Designing a Minibinder for Riboflavin Synthase

The target is riboflavin synthase from Archaeoglobus fulgidus: MKIGIADTTFSRINMGKIAIDELRKISSIPYERYTVPGIKDLPIAAKKLLEEKGCDIVITLGWVGGTQKDMLSYIVLSMGLVIVQLMTNKHVIDVTIHEDEAEDEKTLMMVAENRVREHVRNAVDLLVNPKRLQKLAGTGQRQGYPDVGPILK

The starting binder has 66 residues: SNHIPPPVMSFLLSRLRAAIEEVRKLKRESGDVEFYSSLEQYLRIQLEELAKVSEDAQALADELFG

A model of the two together, with the target as the first chain:
């Protein structure tokens, strides 16, 4: 098994390094890293990792500014990732940090750190421990923010 | 597998057409030709990838970009 890690130079945080550090802590699954200029390049990077580099799952690590044009760029990424998954029948985990989701850079770093690490764990669980995901069903899991627990009845 | 069921392909092509047409509209309205042409090109790349495995996708690519 192999995990693909696609990241960007546009990102202001080295999320690829965070992903690799987390993967090495929790698994022996090898990885292939592929760095591209921006988020609109991530769908092709993911497809190459899945089809040419022997990856069984890909984590895309995207960074999106807070403008309307940035949101449009993110929509184009999202459409591309759906297409890649349907063409390859393999998961691509969209890990994206939006600059407007935090008030300051320290908080944004904490969001990015947690979201990347949680999604690396999700990628590993999808490959080798899907029963753990089943046990967590309905528990309100979040990435980048505290878990919210199950809805109360 | 490279096989995408026909109803799923039809849905994807419908969404790509709508996205390309909306980007073309925004290009005309905003005057930011460089940004919206870049966005359109990435949507074109996605359609061209589908065209490798779908005659319907190829036909749409020819219609919109031929």
């Amino acid at each position: 098994m192999k995990i693909g890690i696609a990241d960007t130079t546009f990102s202001r945080i080295n999320m690829g390094k965070i992903a690799i550090d987390e993967l090495r802590k929790i698994s022996s699954i090898p990885y292939e890293r592929y760095t591209v200029p921006g988020i609109k390049d991530l769908p092709i990077a993911a497809k190459k990792l899945l089809e040419e580099k022997g990856c069984d799952i890909v984590i895309t690590l995207g960074w999106v500014g807070g403008t309307q044009k940035d949101m449009l760029s993110y929509i184009v990424l999202s459409m591309g990732l759906v297409i890649v998954q349907l063409m390859t029948n393999k998961h691509v985990i969209d890990v994206t940090i939006h600059e407007d989701e935090a008030e300051d850079e320290k908080t944004l770093m904490m969001v990015a750190e947690n979201r990347v690490r949680e999604h690396v764990r999700n990628a590993v669980d999808l490959l080798v421990n899907p029963k753990r995901l089943q046990k967590l069903a309905g528990t309100g899991q979040r990435q980048g923010y505290p878990d919210v627990g199950p809805i109360l009845k | 597998s490279n096989h995408i069921p026909p109803p799923v392909m039809s849905f994807l092509l419908s969404r790509l057409r709508a996205a390309i047409e909306e980007v073309r509209k925004l290009k005309r309205e905003s005057g930011d030709v460089e940004f919206y042409s870049s966005l359109e090109q990435y949507l074109r790349i996605q359609l061209e990838e589908l065209a490798k495995v779908s005659e319907d996708a190829q036909a749409l690519a020819d219609e919109l970009f031929g």

The site lies on the target's helices. It includes a largely nonpolar stretch (Leu72, Val76, Met79, Gly80, Ile83, Leu86 and Met87) and the charged Lys40, Lys47 and Lys69. The binder faces it with two helices and nearby loops. All structures and binding effects here are computed, and none is measured. Each step changes the binder and compares it with the parent sequence, the best design up to that point.

Does I4L compromise binding? Yes, predicted binding is weaker. The binder's Ile4 sits in the opening loop against the target's Leu86 and Met87, and leucine reaches the same residues. The contacts don't explain the loss, though the side chains branch differently and may fit differently.

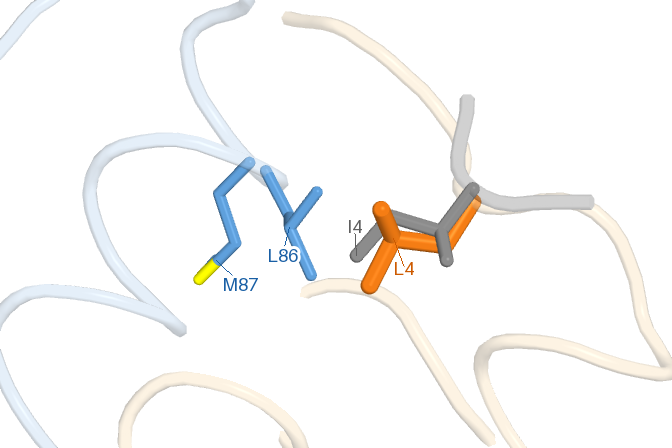
I4L beside the target's Leu86 and Met87, with the old side chain in gray, the new one in orange and target residues in blue. In every panel, a dashed line is a polar contact in that particular model; some don't hold up in repeat predictions, and the text doesn't count them.

Suppose someone claims that N2Y+L43K binds better than the parent sequence. Would you agree? The prediction disagrees: it is far worse, and the binder cannot be placed reliably. The binder's loop residue Asn2 only grazes the target's Met87, whereas Leu43, on the second helix, rests against the target's Val76 and Met79. A charge on that greasy surface is a plausible cause, but the two changes are not separated.

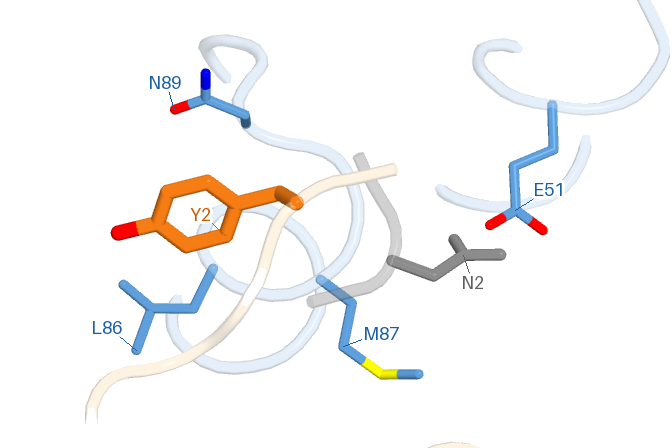
N2Y with the target's Glu51, Leu86, Met87 and Asn89.

Is there any benefit from L16G? None; it is a large predicted liability. Leu16, on the binder's first helix, covers the target's Met79 and Ile83, while glycine keeps no lasting contact. The binder's Val53 now meets the target's Met87, but this seems poor compensation. Glycine may also loosen the helix.

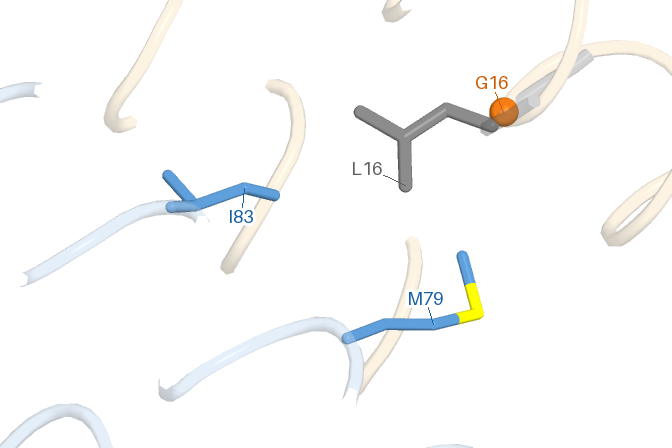
L16G with the target's Met79 and Ile83.

True or false: would D32A+L50F favor binding? False; it is predicted to disfavor binding strongly, and the docking becomes uncertain. The binder's loop residue Asp32 forms a salt bridge with the target's Lys69, which alanine cannot do. Leu50, on the second helix, lies against the target's Ile83 and Met87, where phenylalanine needs more room. Either change could be responsible.

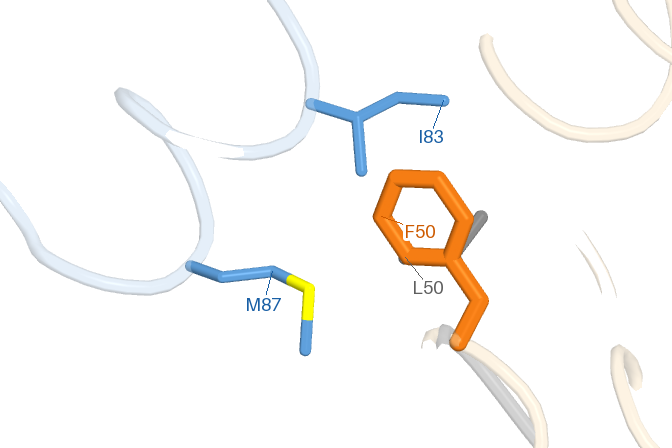
L50F laid onto the parent's pose, with the target's Ile83 and Met87.

What happens to affinity when Y42F is introduced? Predicted affinity falls. Tyr42, on the binder's second helix, touches the target's Lys40 and Asp41 and hydrogen bonds to the latter. Phenylalanine keeps Lys40 but trades Asp41 for the target's Pro43, Val76 and Leu77, while the binder's Gln46 gains a hydrogen bond to the backbone of the target's Gly80. A wholly nonpolar side chain may be a poor match so close to charged residues.

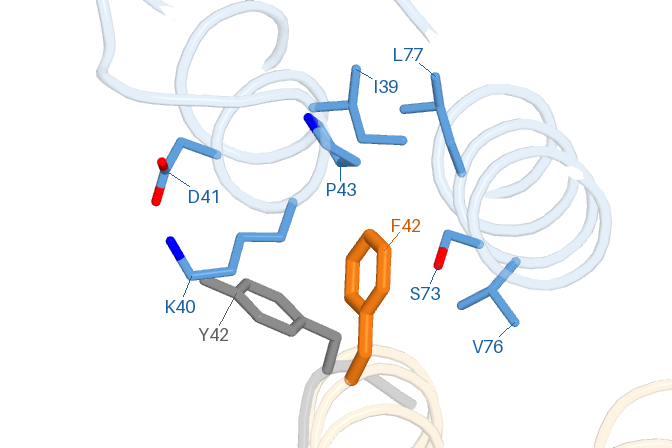
Y42F with the target's Lys40, Asp41, Pro43, Val76 and Leu77.

Can you tell whether S38Y+L39K compromises binding? It does, severely, in the prediction, leaving no dependable pose. Both positions are on the binder's second helix, where Ser38 just brushes the target's Lys40 and Leu39 sits against its Leu72 and Val76. Lysine probably suits those nonpolar partners badly, though the bulky tyrosine could share the blame.

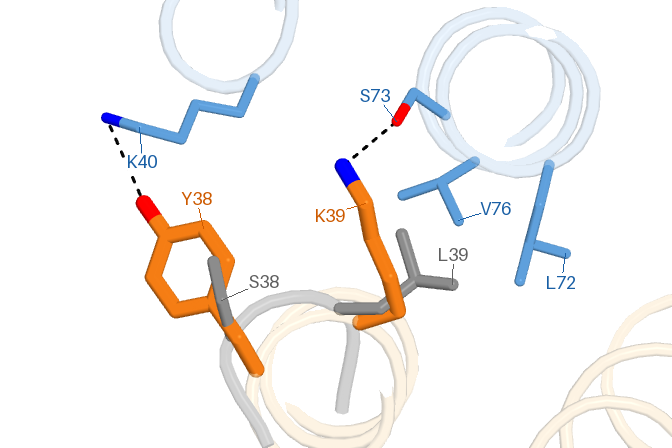
S38Y+L39K with the target's Lys40, Leu72, Ser73 and Val76.

Would you agree that F35E+Q46L makes a better binder? The prediction says it is much worse, with no convincing placement. On the binder's second helix, Phe35 leans on the target's Lys69, while Gln46 touches the target's Gly80 and Ile83 and hydrogen bonds to the backbone of Val76. Glutamate gives up a ring and leucine gives up a hydrogen bond donor, and either loss might matter.

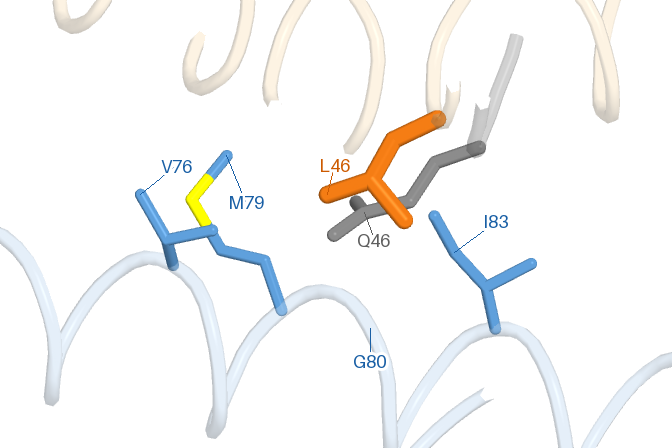
Q46L with the target's Val76, Met79, Gly80 and Ile83.

Does L16N bring any benefit? No, it carries a heavy predicted cost. The binder's leucine engages the target's Met79 and Ile83, but asparagine only skims Met79. Together with the glycine result, this suggests that the position needs a substantial hydrophobic side chain.

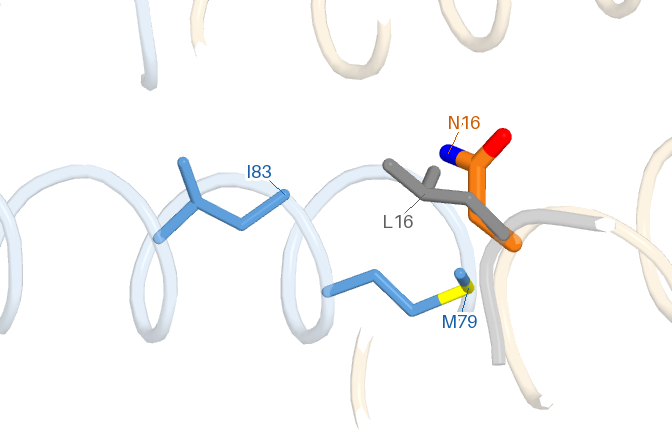
L16N with the target's Met79 and Ile83.

Is it true that L50F alone would favor binding? No, it strongly disfavors predicted binding, and no trustworthy pose emerges. The ring may be too large or rigid for the space that the binder's Leu50 fills beside the target's Ile83 and Met87. This change could account for the earlier D32A+L50F result by itself, leaving the effect of D32A unknown.

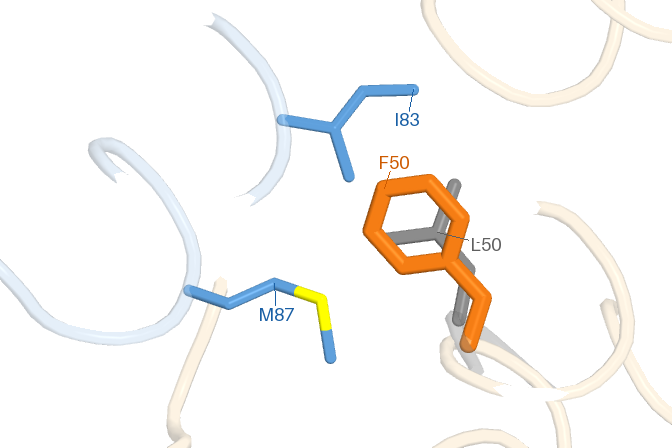
L50F with the target's Ile83 and Met87.

Where does affinity go with R15M+F35K? Predicted affinity drops sharply, and the binder's position is left in doubt. Arg15, on the binder's first helix, has only a glancing contact with the target's Met79. F35K replaces the ring beside the target's Lys69 with another positive charge. Repulsion is plausible, but the earlier pair with glutamate here also fares badly, so the missing ring may matter more. Neither pair isolates this position.

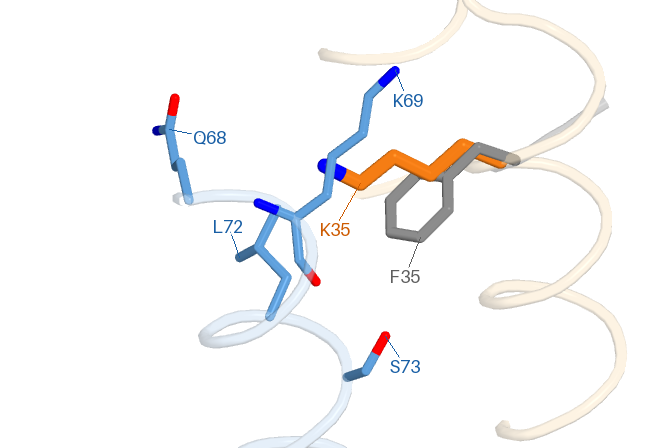
F35K laid onto the parent's pose, with the target's Gln68, Lys69, Leu72 and Ser73.

Does D32Q compromise binding? Yes, predicted binding is far weaker, with no settled docking. Glutamine is polar but neutral, so it cannot reproduce the salt bridge between the binder's Asp32 and the target's Lys69. That charge pair probably helps hold this end of the interface.

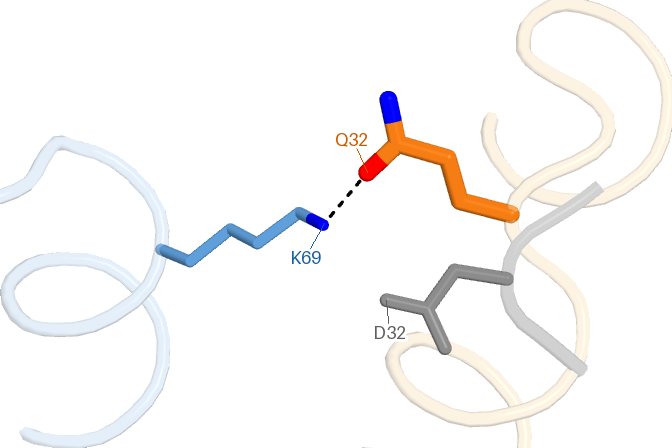
D32Q with the target's Lys69.

Would you accept the claim that V8P binds better than the parent sequence? The prediction rejects it: the variant is much worse and cannot be docked with confidence. The binder's Val8 hardly reaches the target's Leu86, so lost contact explains little. Proline lacks a backbone hydrogen bond donor and may distort the first helix, where this residue sits.

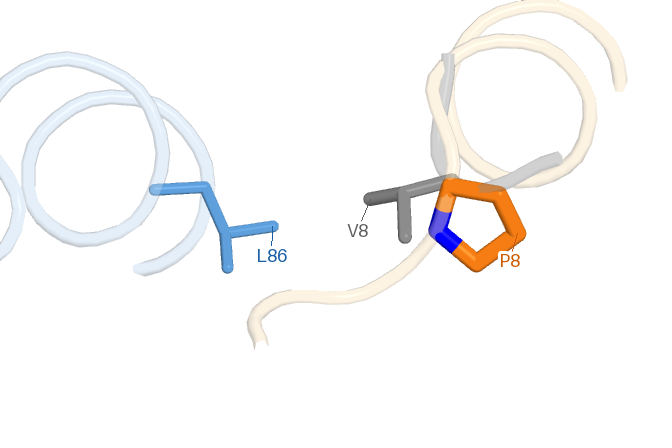
V8P laid onto the parent's pose, with the target's Leu86.

Is anything gained from I4V? No, it is a predicted liability. The shorter valine keeps the target's Met87 but loses Leu86, and the binder's Lys52 comes close to the like-charged Lys47 of the target. Since leucine also falls short, both the reach and the shape of isoleucine seem to count.

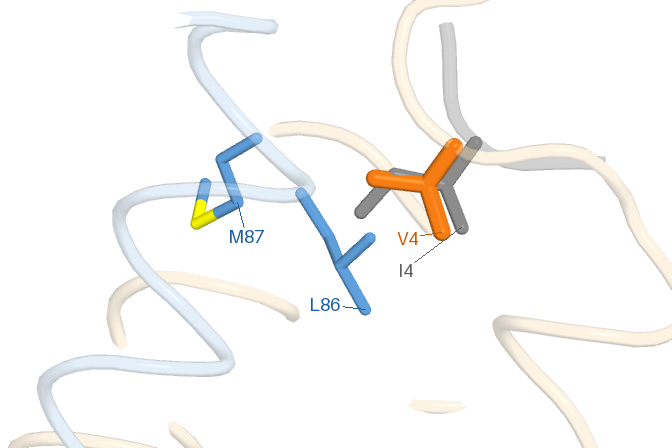
I4V with the target's Leu86 and Met87.

True or false: would F35Y favor binding? False; predicted binding is much weaker. Like the binder's Phe35, tyrosine lies along the target's Lys69, and it adds hydrogen bonds to that residue's backbone and to the target's Ser73. These contacts don't explain the decline. The hydroxyl may cost more to strip of water than its new bonds repay.

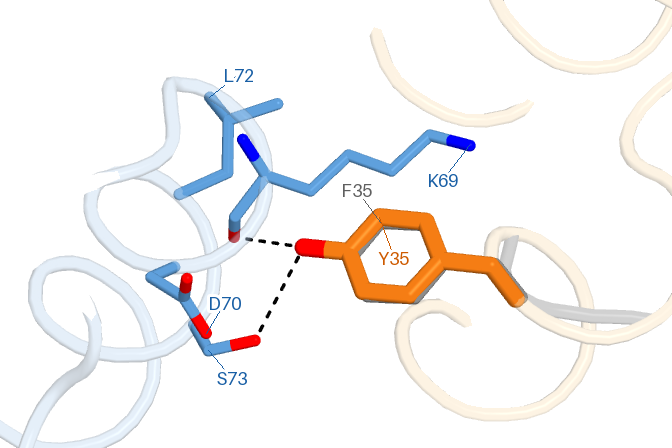
F35Y with the target's Lys69, Asp70, Leu72 and Ser73.

What does Q46Y do to affinity? Predicted affinity rises, and this variant becomes the parent sequence. Tyrosine retains glutamine's hydrogen bond to the backbone of the target's Val76 and its contacts with Gly80 and Ile83. It also settles against the target's Pro43 and Val76, although the binder's Leu39 loses touch with the target's Leu72. Glycine has no side chain, so Gly80 probably leaves room for a ring that covers more surface while still donating a hydrogen bond.

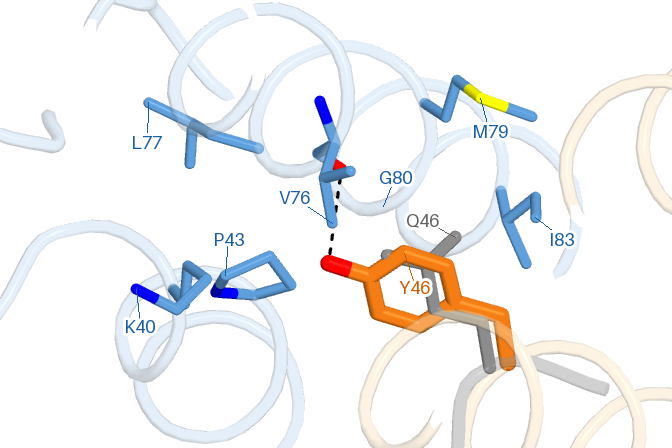
Q46Y with the target's Pro43, Val76, Met79, Gly80 and Ile83.

Can you tell whether A19Q+L47V compromises binding? It doesn't; it strengthens predicted binding, and both changes are carried forward. On the binder's first helix, Gln19 meets the target's Met79 as alanine does, perhaps covering it more fully. Position 47, on the binder's second helix, has no lasting target contact as either leucine or valine. The binder's Tyr36 also gains contact with the target's Lys69. Neither change can be credited alone.

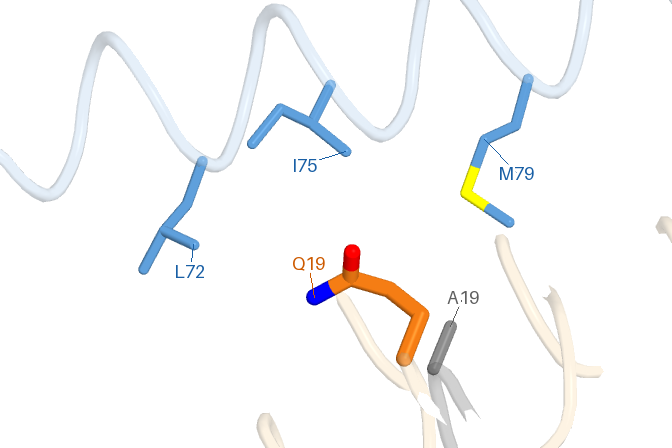
A19Q with the target's Leu72, Ile75 and Met79.

Would you agree that L39P improves on the parent sequence? The prediction is far worse, with no reliable pose. In the parent, the binder's Leu39 touches the target's Lys40, Leu72 and Val76. Proline offers less hydrophobic reach and may kink the second helix. Both this and the earlier lysine variant are consistent with a need for leucine's nonpolar bulk.

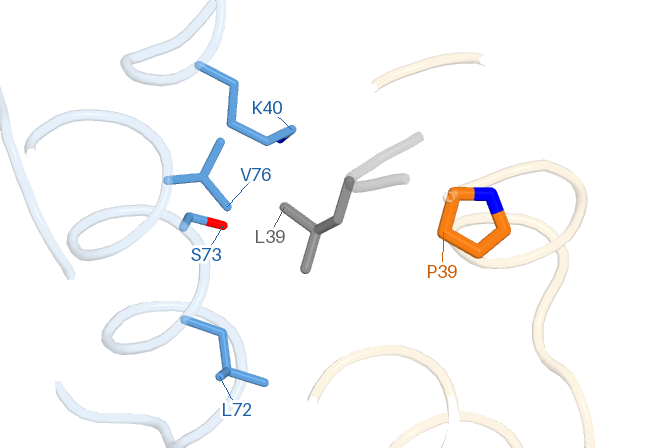
L39P laid onto the parent's pose, with the target's Lys40, Leu72, Ser73 and Val76.

Is there any benefit from L43E+Y46R? None; the predicted penalty is large and the placement uncertain. The binder's Leu43 and Tyr46 both rest against the target's Val76 and Met79, with the tyrosine extending to Pro43, Gly80 and Ile83. Burying charges on this nonpolar surface is probably costly, though the share of each change is unknown.

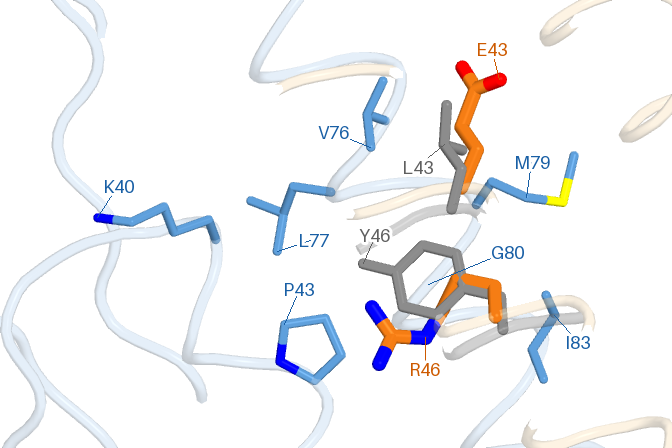
L43E+Y46R with the target's Pro43, Val76, Met79, Gly80 and Ile83.

Is it true that Y42Q would favor binding? True, according to the prediction, and the change is kept. Glutamine stays against the target's Lys40 and adds Val76, giving up tyrosine's contact and hydrogen bond with the target's Asp41. That bond therefore looks dispensable, and its loss may not explain the Y42F result. A flexible polar side chain may suit this border between charged and nonpolar surface, although phenylalanine is tested only in an earlier parent.

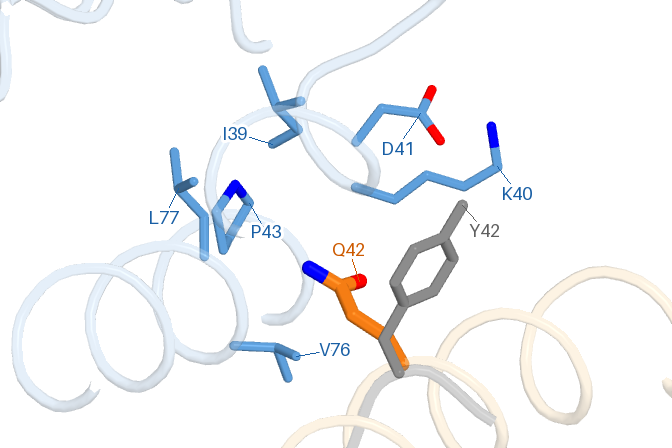
Y42Q with the target's Lys40, Asp41, Pro43 and Val76.

The best design overall carries A19Q+Y42Q+Q46Y+L47V. It is predicted to bind far better than the start, with a confidently modelled interface.

Its sequence is: SNHIPPPVMSFLLSRLRAQIEEVRKLKRESGDVEFYSSLEQQLRIYVEELAKVSEDAQALADELFG

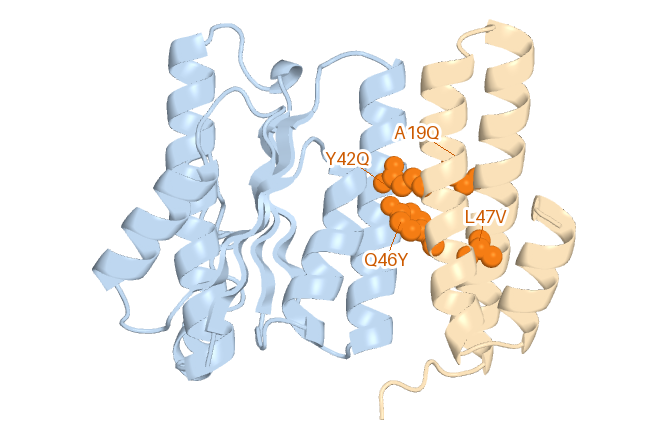
The final complex, with the target in pale blue, the binder in pale orange and the side chains that differ from the start as orange spheres.

What does this target want from a binder? The predictions favor hydrophobic coverage of its helical stretch from Leu72 to Met87, supplied by the binder's Ile4, Leu12, Leu16, Leu39, Leu43 and Leu50. Fit matters, with isoleucine preferred at 4 and leucine at 16 and 50. In the middle, they favor tyrosine at binder position 46, lying over the target's Gly80 and hydrogen bonding to the backbone of Val76.

At the margins, they favor the binder's Asp32 and Phe35 beside the target's Lys69, and Gln42 beside its Lys40. The binder's Gln19 and Val47 are supported only as a pair. The final model also has a salt bridge from the binder's Glu49 to the target's Lys47, which no step tests.

The predictions argue against proline in the binder's helices, glycine or asparagine at 16, phenylalanine at 50, tyrosine at 35 and loss of the negative charge at 32. Charges facing the nonpolar stretch also look best avoided, though that evidence comes from paired changes.